Designing an antibody against Giardia cytochrome b5

How can an antibody grip a surface that is already comfortable in water? This site on Giardia cytochrome b5 combines a loop crowded with carboxylates and a neighbouring patch of aromatic and polar side chains. Whatever covers it must compensate for the water it displaces.

Target sequence: MSEHHGRPSGVAFLMQHRRIKGVPAHVAANTNYTANQVYEHRSEDDCWVTYRGRVYDITQYLDWHPAGKDILRPFFGYDITEACNVAHSWVGIHKMIEPLHIGMLQGPPRLLQGYDYDALRTRDLRRGSPA

Starting antibody Fv: VH: EVQLQESGPSLVKPSQTLSLTCSVTGDSISEYYSSWIRKFPGNKLEYMGYISDDGSTKYHPSLKSRISITRDTSKNQYYLQLNSVTTEDTATYYCARRSLRYWGQGTSVTVSS VL: DIVLTQSPATLSVTPGDSVSLSCRASQSVNNRVHWYQQKSHESPRLLIKYTSMSLSGIPSRFSGSGSGTDFTLSINSVETEDFGMYFCQQNFNRVYTFGGGTKLEIK

Predicted starting complex, target first:
Amino acid sequence: MSEHHGRPSGVAFLMQHRRIKGVPAHVAANTNYTANQVYEHRSEDDCWVTYRGRVYDITQYLDWHPAGKDILRPFFGYDITEACNVAHSWVGIHKMIEPLHIGMLQGPPRLLQGYDYDALRTRDLRRGSPA
Amino acid sequence: EVQLQESGPSLVKPSQTLSLTCSVTGDSISEYYSSWIRKFPGNKLEYMGYISDDGSTKYHPSLKSRISITRDTSKNQYYLQLNSVTTEDTATYYCARRSLRYWGQGTSVTVSS
Amino acid sequence: DIVLTQSPATLSVTPGDSVSLSCRASQSVNNRVHWYQQKSHESPRLLIKYTSMSLSGIPSRFSGSGSGTDFTLSINSVETEDFGMYFCQQNFNRVYTFGGGTKLEIK
């Protein structure tokens, strides 16, 4: 039943933890990181990604969204912009991590080379949200 | 449930190598960081370092010439090796995992002649 | 290294008092400050992560606040089981550090 009108797991995370204050928006807008600094944060315990020139510390999201973690795992420390463009369900991931914005990317993003984006399209179109 | 247990000697002589084992149940050490922390007499904590889920390590700069953290994923154990110990290494040693969410009970190690 | 300076070193209070424990970082650590309680002969216990996120099972009298370089653990109406050591810890960079601790003791 909740799957038909259910919120994504990331929304449930935010509703349960709405007291969680990330970096204030003005601090994030004025803090800069390079792609190499982002790449230092590429584990389940300490994970950053970039999206459209913004840096996100998504570690808390991974704690509460195991399916999102599995989907994002190849991208830990990398840019997810193209993945989000290719896989429509990944737009929901961006909205869920928006409160986790910590800074702006200076310089070019680090792109995951050789990733099979067709696999993302197939998974996205063929399945509902993970349980 | 996640459980961690330290094991190893309680007494080590100066200049020797301290070797400790953390045995992990309820969680795979192929996921998340696996850390070592010590508490000195006087209630001061020092984060010694970690081995990450991909096997890479990071050590406190003051220890990097003497410390090694390794693991055996088939036994679900990870290890601390601290070389050339002195009496200043006398402490309670803890293993901890998942951003220090889960801790072992600690093992007291005395470095003494 | 990012140095975390905790103050005061010791707080002597009567049960029922409300207290604030300070942790100041030598540089910004965003919200990556975590608070631990350690009672005698026990392992540290994580109370608060990411500045203000309480763990399941932690009494609501514990709360955290702050950002950047200044962080506070608040205990409303201290109870007798709350006496012990309190540590802040940062994991913003990969060289994690602890504060020097605040001892909460009965007056």

Antibody residues carry H: for the heavy chain or L: for the light chain, and target residues have no prefix. Numbering is sequential along each chain, not by an antibody scheme. All structures and outcomes here come from computational prediction, not experiment. Each variant is built on and compared with the incumbent, the best design so far.

Problem: What does L:Phe92→Leu do in CDR-L3?

Solution: It is predicted to be strongly beneficial, and the variant becomes the incumbent. Phenylalanine rests against Tyr33 and Trp48, whereas leucine keeps only Trp48, and L:Asn31 gains packing against Lys21. The smaller hydrophobic side chain may let the light chain settle more comfortably.

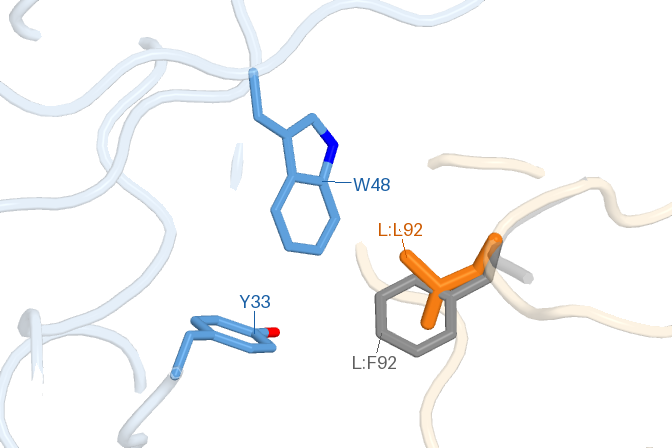
L:Phe92→Leu beside Tyr33 and Trp48, with the old side chain gray, the new one orange and target residues blue. Throughout, dashed lines are the polar contacts of just the one model drawn; a bond that most other predictions lack is treated as absent in the text.

Problem: How does L:Met53→Gln fare in CDR-L2?

Solution: The swap is predicted to be neutral and is not kept. Methionine lies against Ile20 and Trp64, while the more polar glutamine only grazes Ile20 and Gln60. Elsewhere, a new hydrogen bond from H:Asp53 to Ser43 may offset lost packing, including that of L:Asn31 against Lys21.

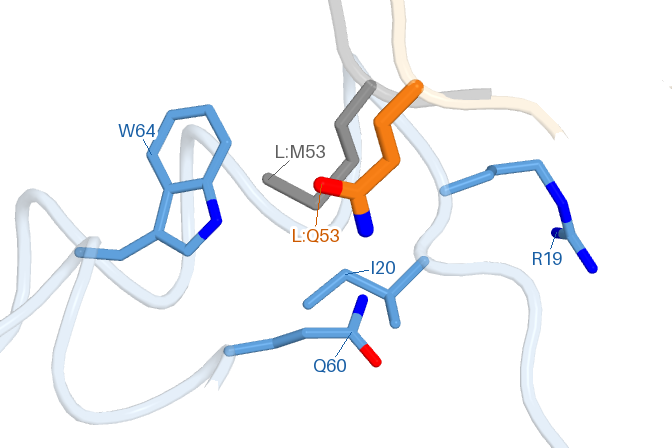
L:Met53→Gln near Ile20, Gln60 and Trp64.

Problem: What comes of combining H:Arg98→Lys in CDR-H3, L:Tyr50→His in CDR-L2 and L:Tyr96→Arg in CDR-L3?

Solution: The combination is predicted to be strongly deleterious. In the incumbent, L:Tyr50 leans on Gln60, while H:Arg98 and L:Tyr96 skim Asp45 and Asp46, respectively. The variant cannot be placed reliably on the target, and no single swap can be blamed.

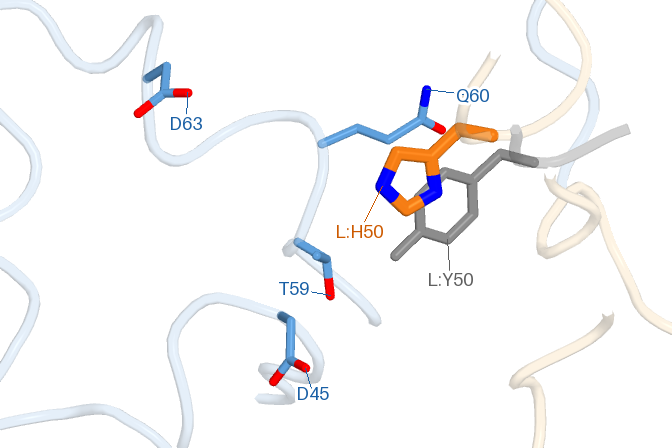
L:Tyr50→His with Asp45, Thr59, Gln60 and Asp63.

Problem: What about H:Glu31→Arg in CDR-H1 with L:Arg94→Pro in CDR-L3?

Solution: This pair is predicted to be beneficial, and both swaps carry forward. H:Glu31 faces the like charge of Glu44, whereas arginine forms a salt bridge with it, despite nearby Lys69 and Arg73. Proline gives up a faint contact with Glu40, which now pairs with H:Lys58. Hydrogen bonds also form from H:Asp53 to Ser43 and L:Asn31 to Gln60. Turning repulsion into attraction plausibly helps, though neither swap is tested alone.

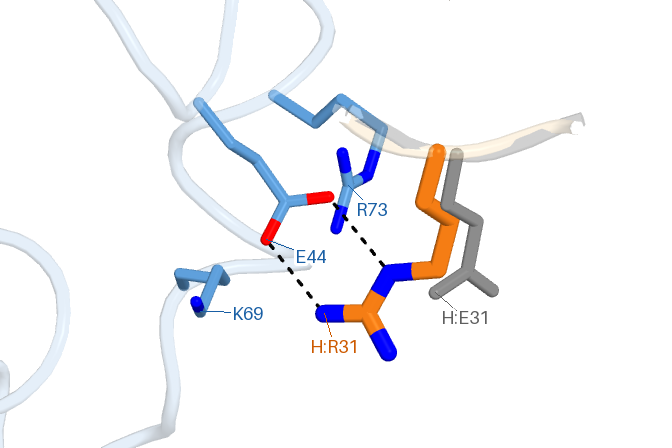
H:Glu31→Arg among Glu44, Lys69 and Arg73.

Problem: How do H:Tyr33→Phe in CDR-H1, H:Arg98→Trp and L:Met53→Gln act together?

Solution: The trio is predicted to be deleterious. Phenylalanine preserves tyrosine's contacts with Ser43, Asp45 and Asp46, tryptophan brushes Asp45 as arginine does, and glutamine hydrogen-bonds to Gln60. However, the hydrogen bonds from H:Tyr32 to Glu44 and H:Asp53 to Ser43 disappear, suggesting a poorer fit along the acidic loop.

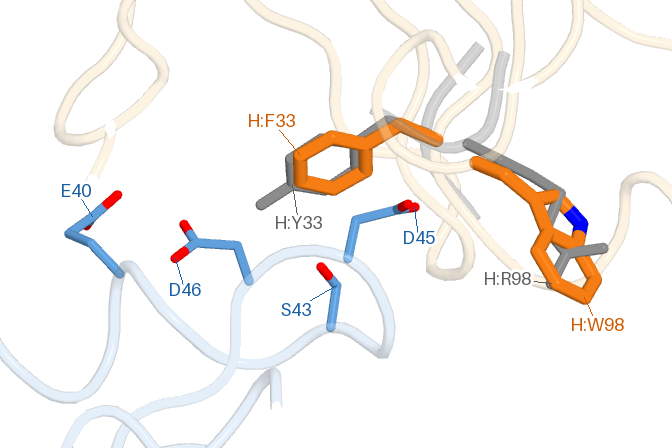
H:Tyr33→Phe and H:Arg98→Trp near Ser43, Asp45 and Asp46.

Problem: And H:Arg98→Trp by itself?

Solution: Alone, it is predicted to be deleterious, so it could account for the previous result. Tryptophan trades a glancing contact with Asp45 for packing against Met1. A positive charge near this loop may be useful even without a close partner.

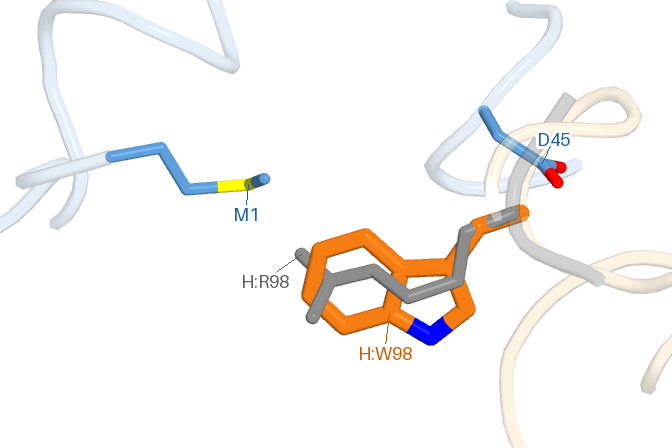
H:Arg98→Trp with Met1 and Asp45.

Problem: What follows from L:Tyr50→Asn?

Solution: This single swap is predicted to be strongly deleterious. It removes the ring lying against Gln60, and no dependable binding arrangement emerges. Tyrosine's broad face probably gives support that a short amide cannot.

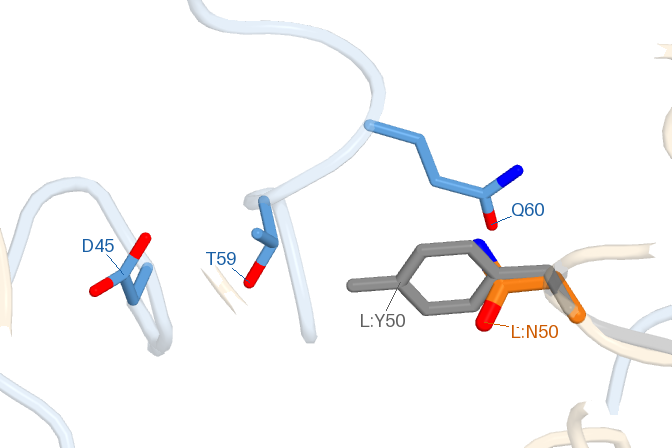
L:Tyr50→Asn near Asp45, Thr59 and Gln60, with the variant overlaid on the incumbent's pose.

Problem: How does CDR-H1 respond to H:Arg31→Pro with H:Tyr33→Asn?

Solution: The change is predicted to be strongly deleterious. Proline cannot keep the Glu44 salt bridge. Asparagine hydrogen-bonds to Ser43 and Asp45 but lacks tyrosine's packing across the loop, and H:Asp53 loses its bond to Ser43. The new polar contacts apparently cannot cover these losses.

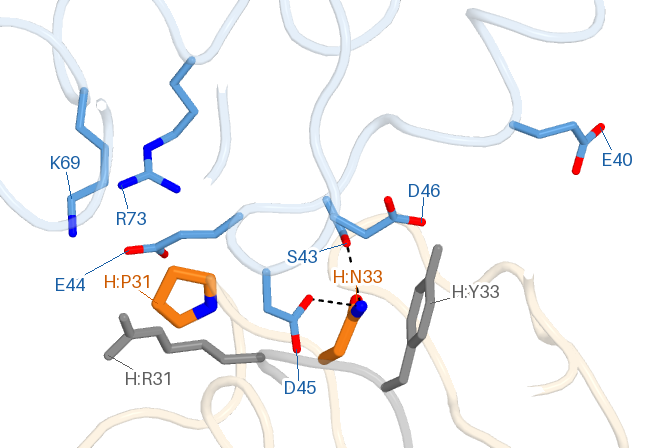
H:Arg31→Pro and H:Tyr33→Asn beside Ser43, Glu44, Asp45 and Asp46.

Problem: What happens with H:Arg31→Glu, H:Ser99→Ala in CDR-H3 and L:Val95→Ile in CDR-L3?

Solution: Together they are predicted to be strongly deleterious. Glutamate again puts like charge beside Glu44, and alanine lacks the hydroxyl that bonds to the Asp45 backbone. Neither L:Val95 nor its replacement makes a lasting target contact, so the heavy-chain swaps seem the likelier causes.

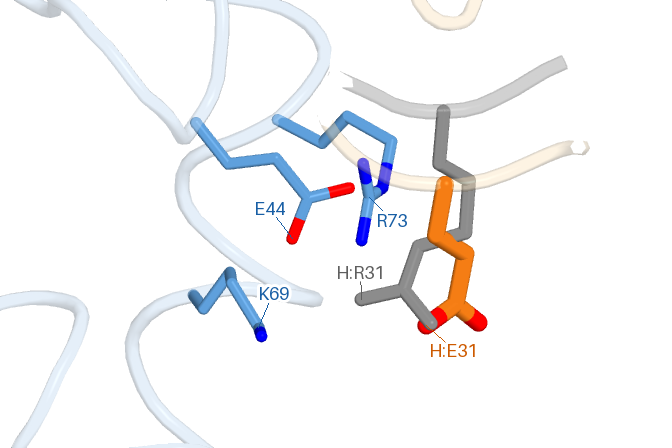
H:Arg31→Glu among Glu44, Lys69 and Arg73.

Problem: What is the effect of H:Asp53→Gly in CDR-H2?

Solution: It is predicted to be deleterious. Aspartate nestles against Ser43 and hydrogen-bonds to it. With glycine, the antibody sits differently and makes a backbone hydrogen bond to Glu40, suggesting that the aspartate helps set its orientation.

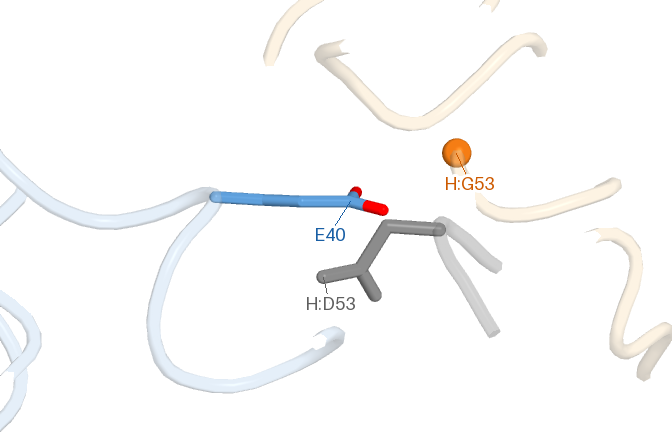
H:Asp53→Gly near Glu40, with the incumbent overlaid on the new pose.

Problem: What about H:Tyr32→Gly in CDR-H1, H:Ser56→Lys in CDR-H2 and L:Met53→Gln?

Solution: The set is predicted to be beneficial, and this variant becomes the incumbent. Glycine surrenders tyrosine's hydrogen bond to Glu44 and its packing against Glu44 and Asp45, but H:Arg98 now forms salt bridges with both, perhaps using the vacated space. Where H:Ser56 only grazes Arg42, lysine pairs with Glu40 despite that nearby positive charge. Glutamine hydrogen-bonds to Gln60 as L:Asn31 lets go of it. The three contributions cannot be separated.

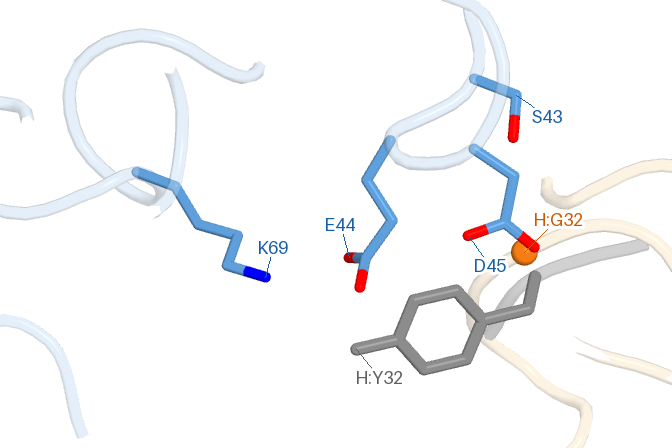
H:Tyr32→Gly beside Ser43, Glu44, Asp45 and Lys69.

Problem: How does H:Arg31→Tyr fare alongside L:Tyr50→Gly?

Solution: The pairing is predicted to be strongly deleterious. The new tyrosine lies against Glu44 and Arg73 but forfeits arginine's salt bridges to Glu44 and Asp70. Glycine abandons Gln60, and L:Arg32 loses its hydrogen bond to Thr59. Both swaps may contribute.

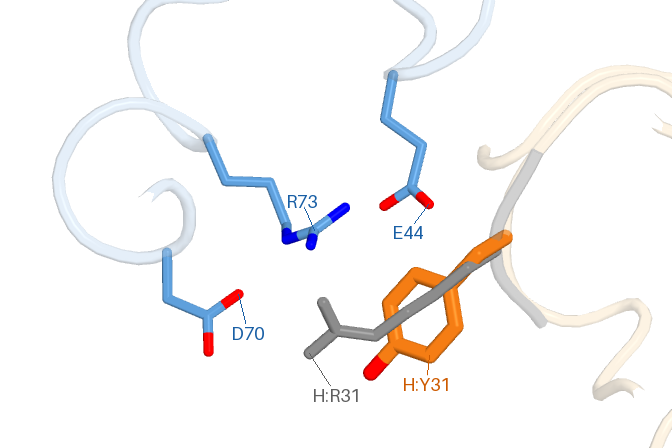
H:Arg31→Tyr with Glu44, Asp70 and Arg73.

Problem: What do H:Arg31→Lys and H:Gly32→Lys do side by side?

Solution: They are predicted to be deleterious. H:Lys31 scarcely reaches Glu44 and makes neither of arginine's salt bridges. H:Lys32 gains its own with Asp45 and Asp63, but H:Tyr33 rearranges its contacts and H:Asp53 leaves Ser43. Shape and placement seem to matter as well as charge.

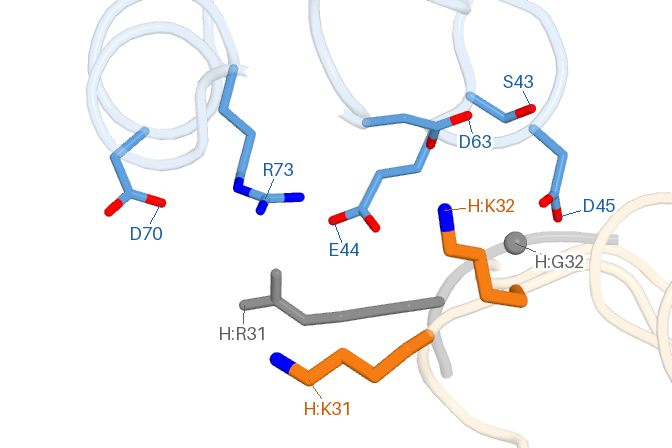
H:Arg31→Lys and H:Gly32→Lys near Glu44, Asp45, Asp63 and Asp70.

Problem: What results from H:Lys56→Leu plus the CDR-L1 swap L:Arg32→Tyr?

Solution: This combination is predicted to be deleterious. Leucine loses the Glu40 salt bridge. Tyrosine offers a hydrogen bond to Asp57 in place of arginine's salt bridges to Asp46 and Asp57 and its bond to Thr59. Lost charge pairing is the likely cost.

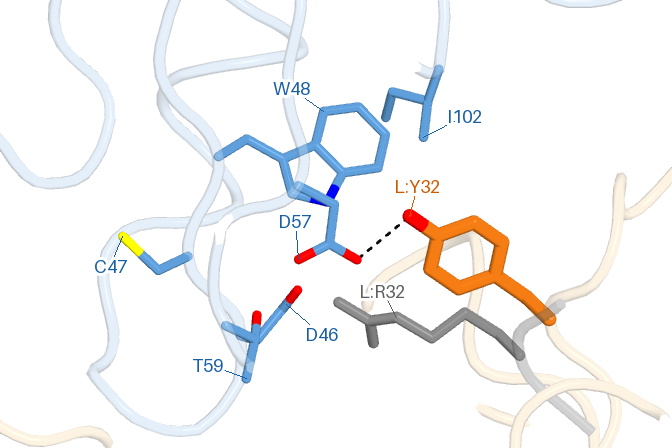
L:Arg32→Tyr among Asp46, Trp48, Asp57 and Thr59.

Problem: How does H:Ser99→Gly with L:Tyr96→Arg compare?

Solution: The pair is predicted to be neutral, so the incumbent stays. Glycine loses the hydrogen bond to the Asp45 backbone, while arginine turns a marginal contact with Asp46 into a salt bridge and L:Pro94 settles against Glu40. Gains and losses may cancel.

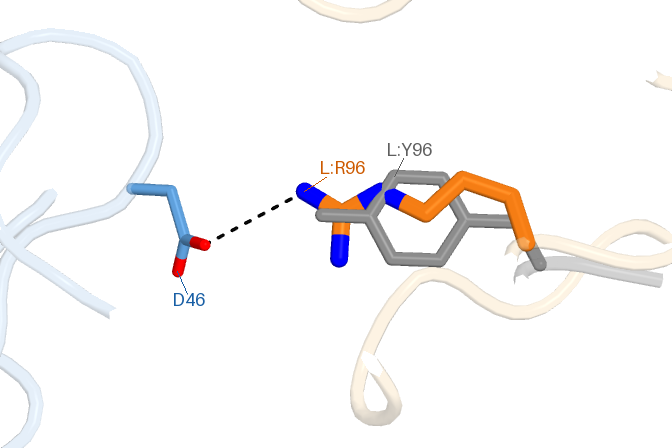
L:Tyr96→Arg beside Asp46.

The best design overall carries H:Glu31→Arg, H:Tyr32→Gly, H:Ser56→Lys, L:Met53→Gln, L:Phe92→Leu and L:Arg94→Pro. Together these are predicted to be strongly beneficial relative to the start, with a confidently modelled interface.

Final sequence: VH: EVQLQESGPSLVKPSQTLSLTCSVTGDSISRGYSSWIRKFPGNKLEYMGYISDDGKTKYHPSLKSRISITRDTSKNQYYLQLNSVTTEDTATYYCARRSLRYWGQGTSVTVSS VL: DIVLTQSPATLSVTPGDSVSLSCRASQSVNNRVHWYQQKSHESPRLLIKYTSQSLSGIPSRFSGSGSGTDFTLSINSVETEDFGMYFCQQNLNPVYTFGGGTKLEIK

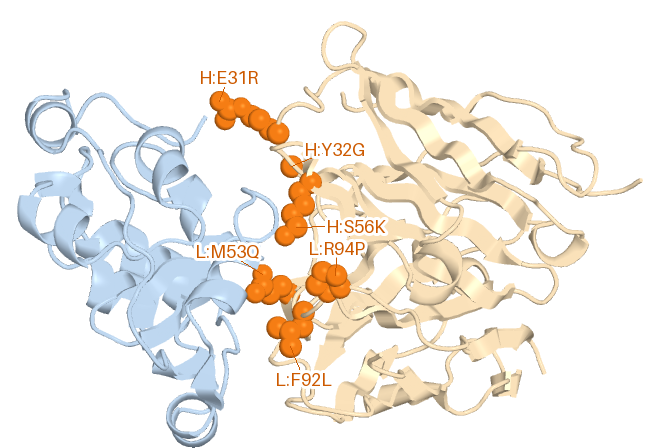
The final complex, with the target pale blue, the antibody pale orange and side chains that differ from the start as orange spheres.

What does this target want from a binder? The predictions favor well-placed positive side chains facing its carboxylates: H:Arg31 at Glu44 and Asp70, H:Arg98 at Glu44 and Asp45, H:Lys56 and H:Lys58 at Glu40, and L:Arg32 at Asp46 and Asp57. They also favor aromatic L:Tyr50 against Gln60, aliphatic L:Leu92 against Trp48, and polar H:Asp53 at Ser43. In the modelled complex, the ring of H:Tyr33 and the hydroxyl of H:Ser99 hold the acidic loop, while tiny H:Gly32 may leave room for H:Arg98.

The predictions argue most directly against shrinking L:Tyr50, removing the H:Asp53 side chain or replacing H:Arg98 with tryptophan. With less certainty, since the swaps come in groups, they also discourage an acid in place of H:Arg31, uncharged replacements for the salt-bridging residues, and treating lysine as interchangeable with arginine.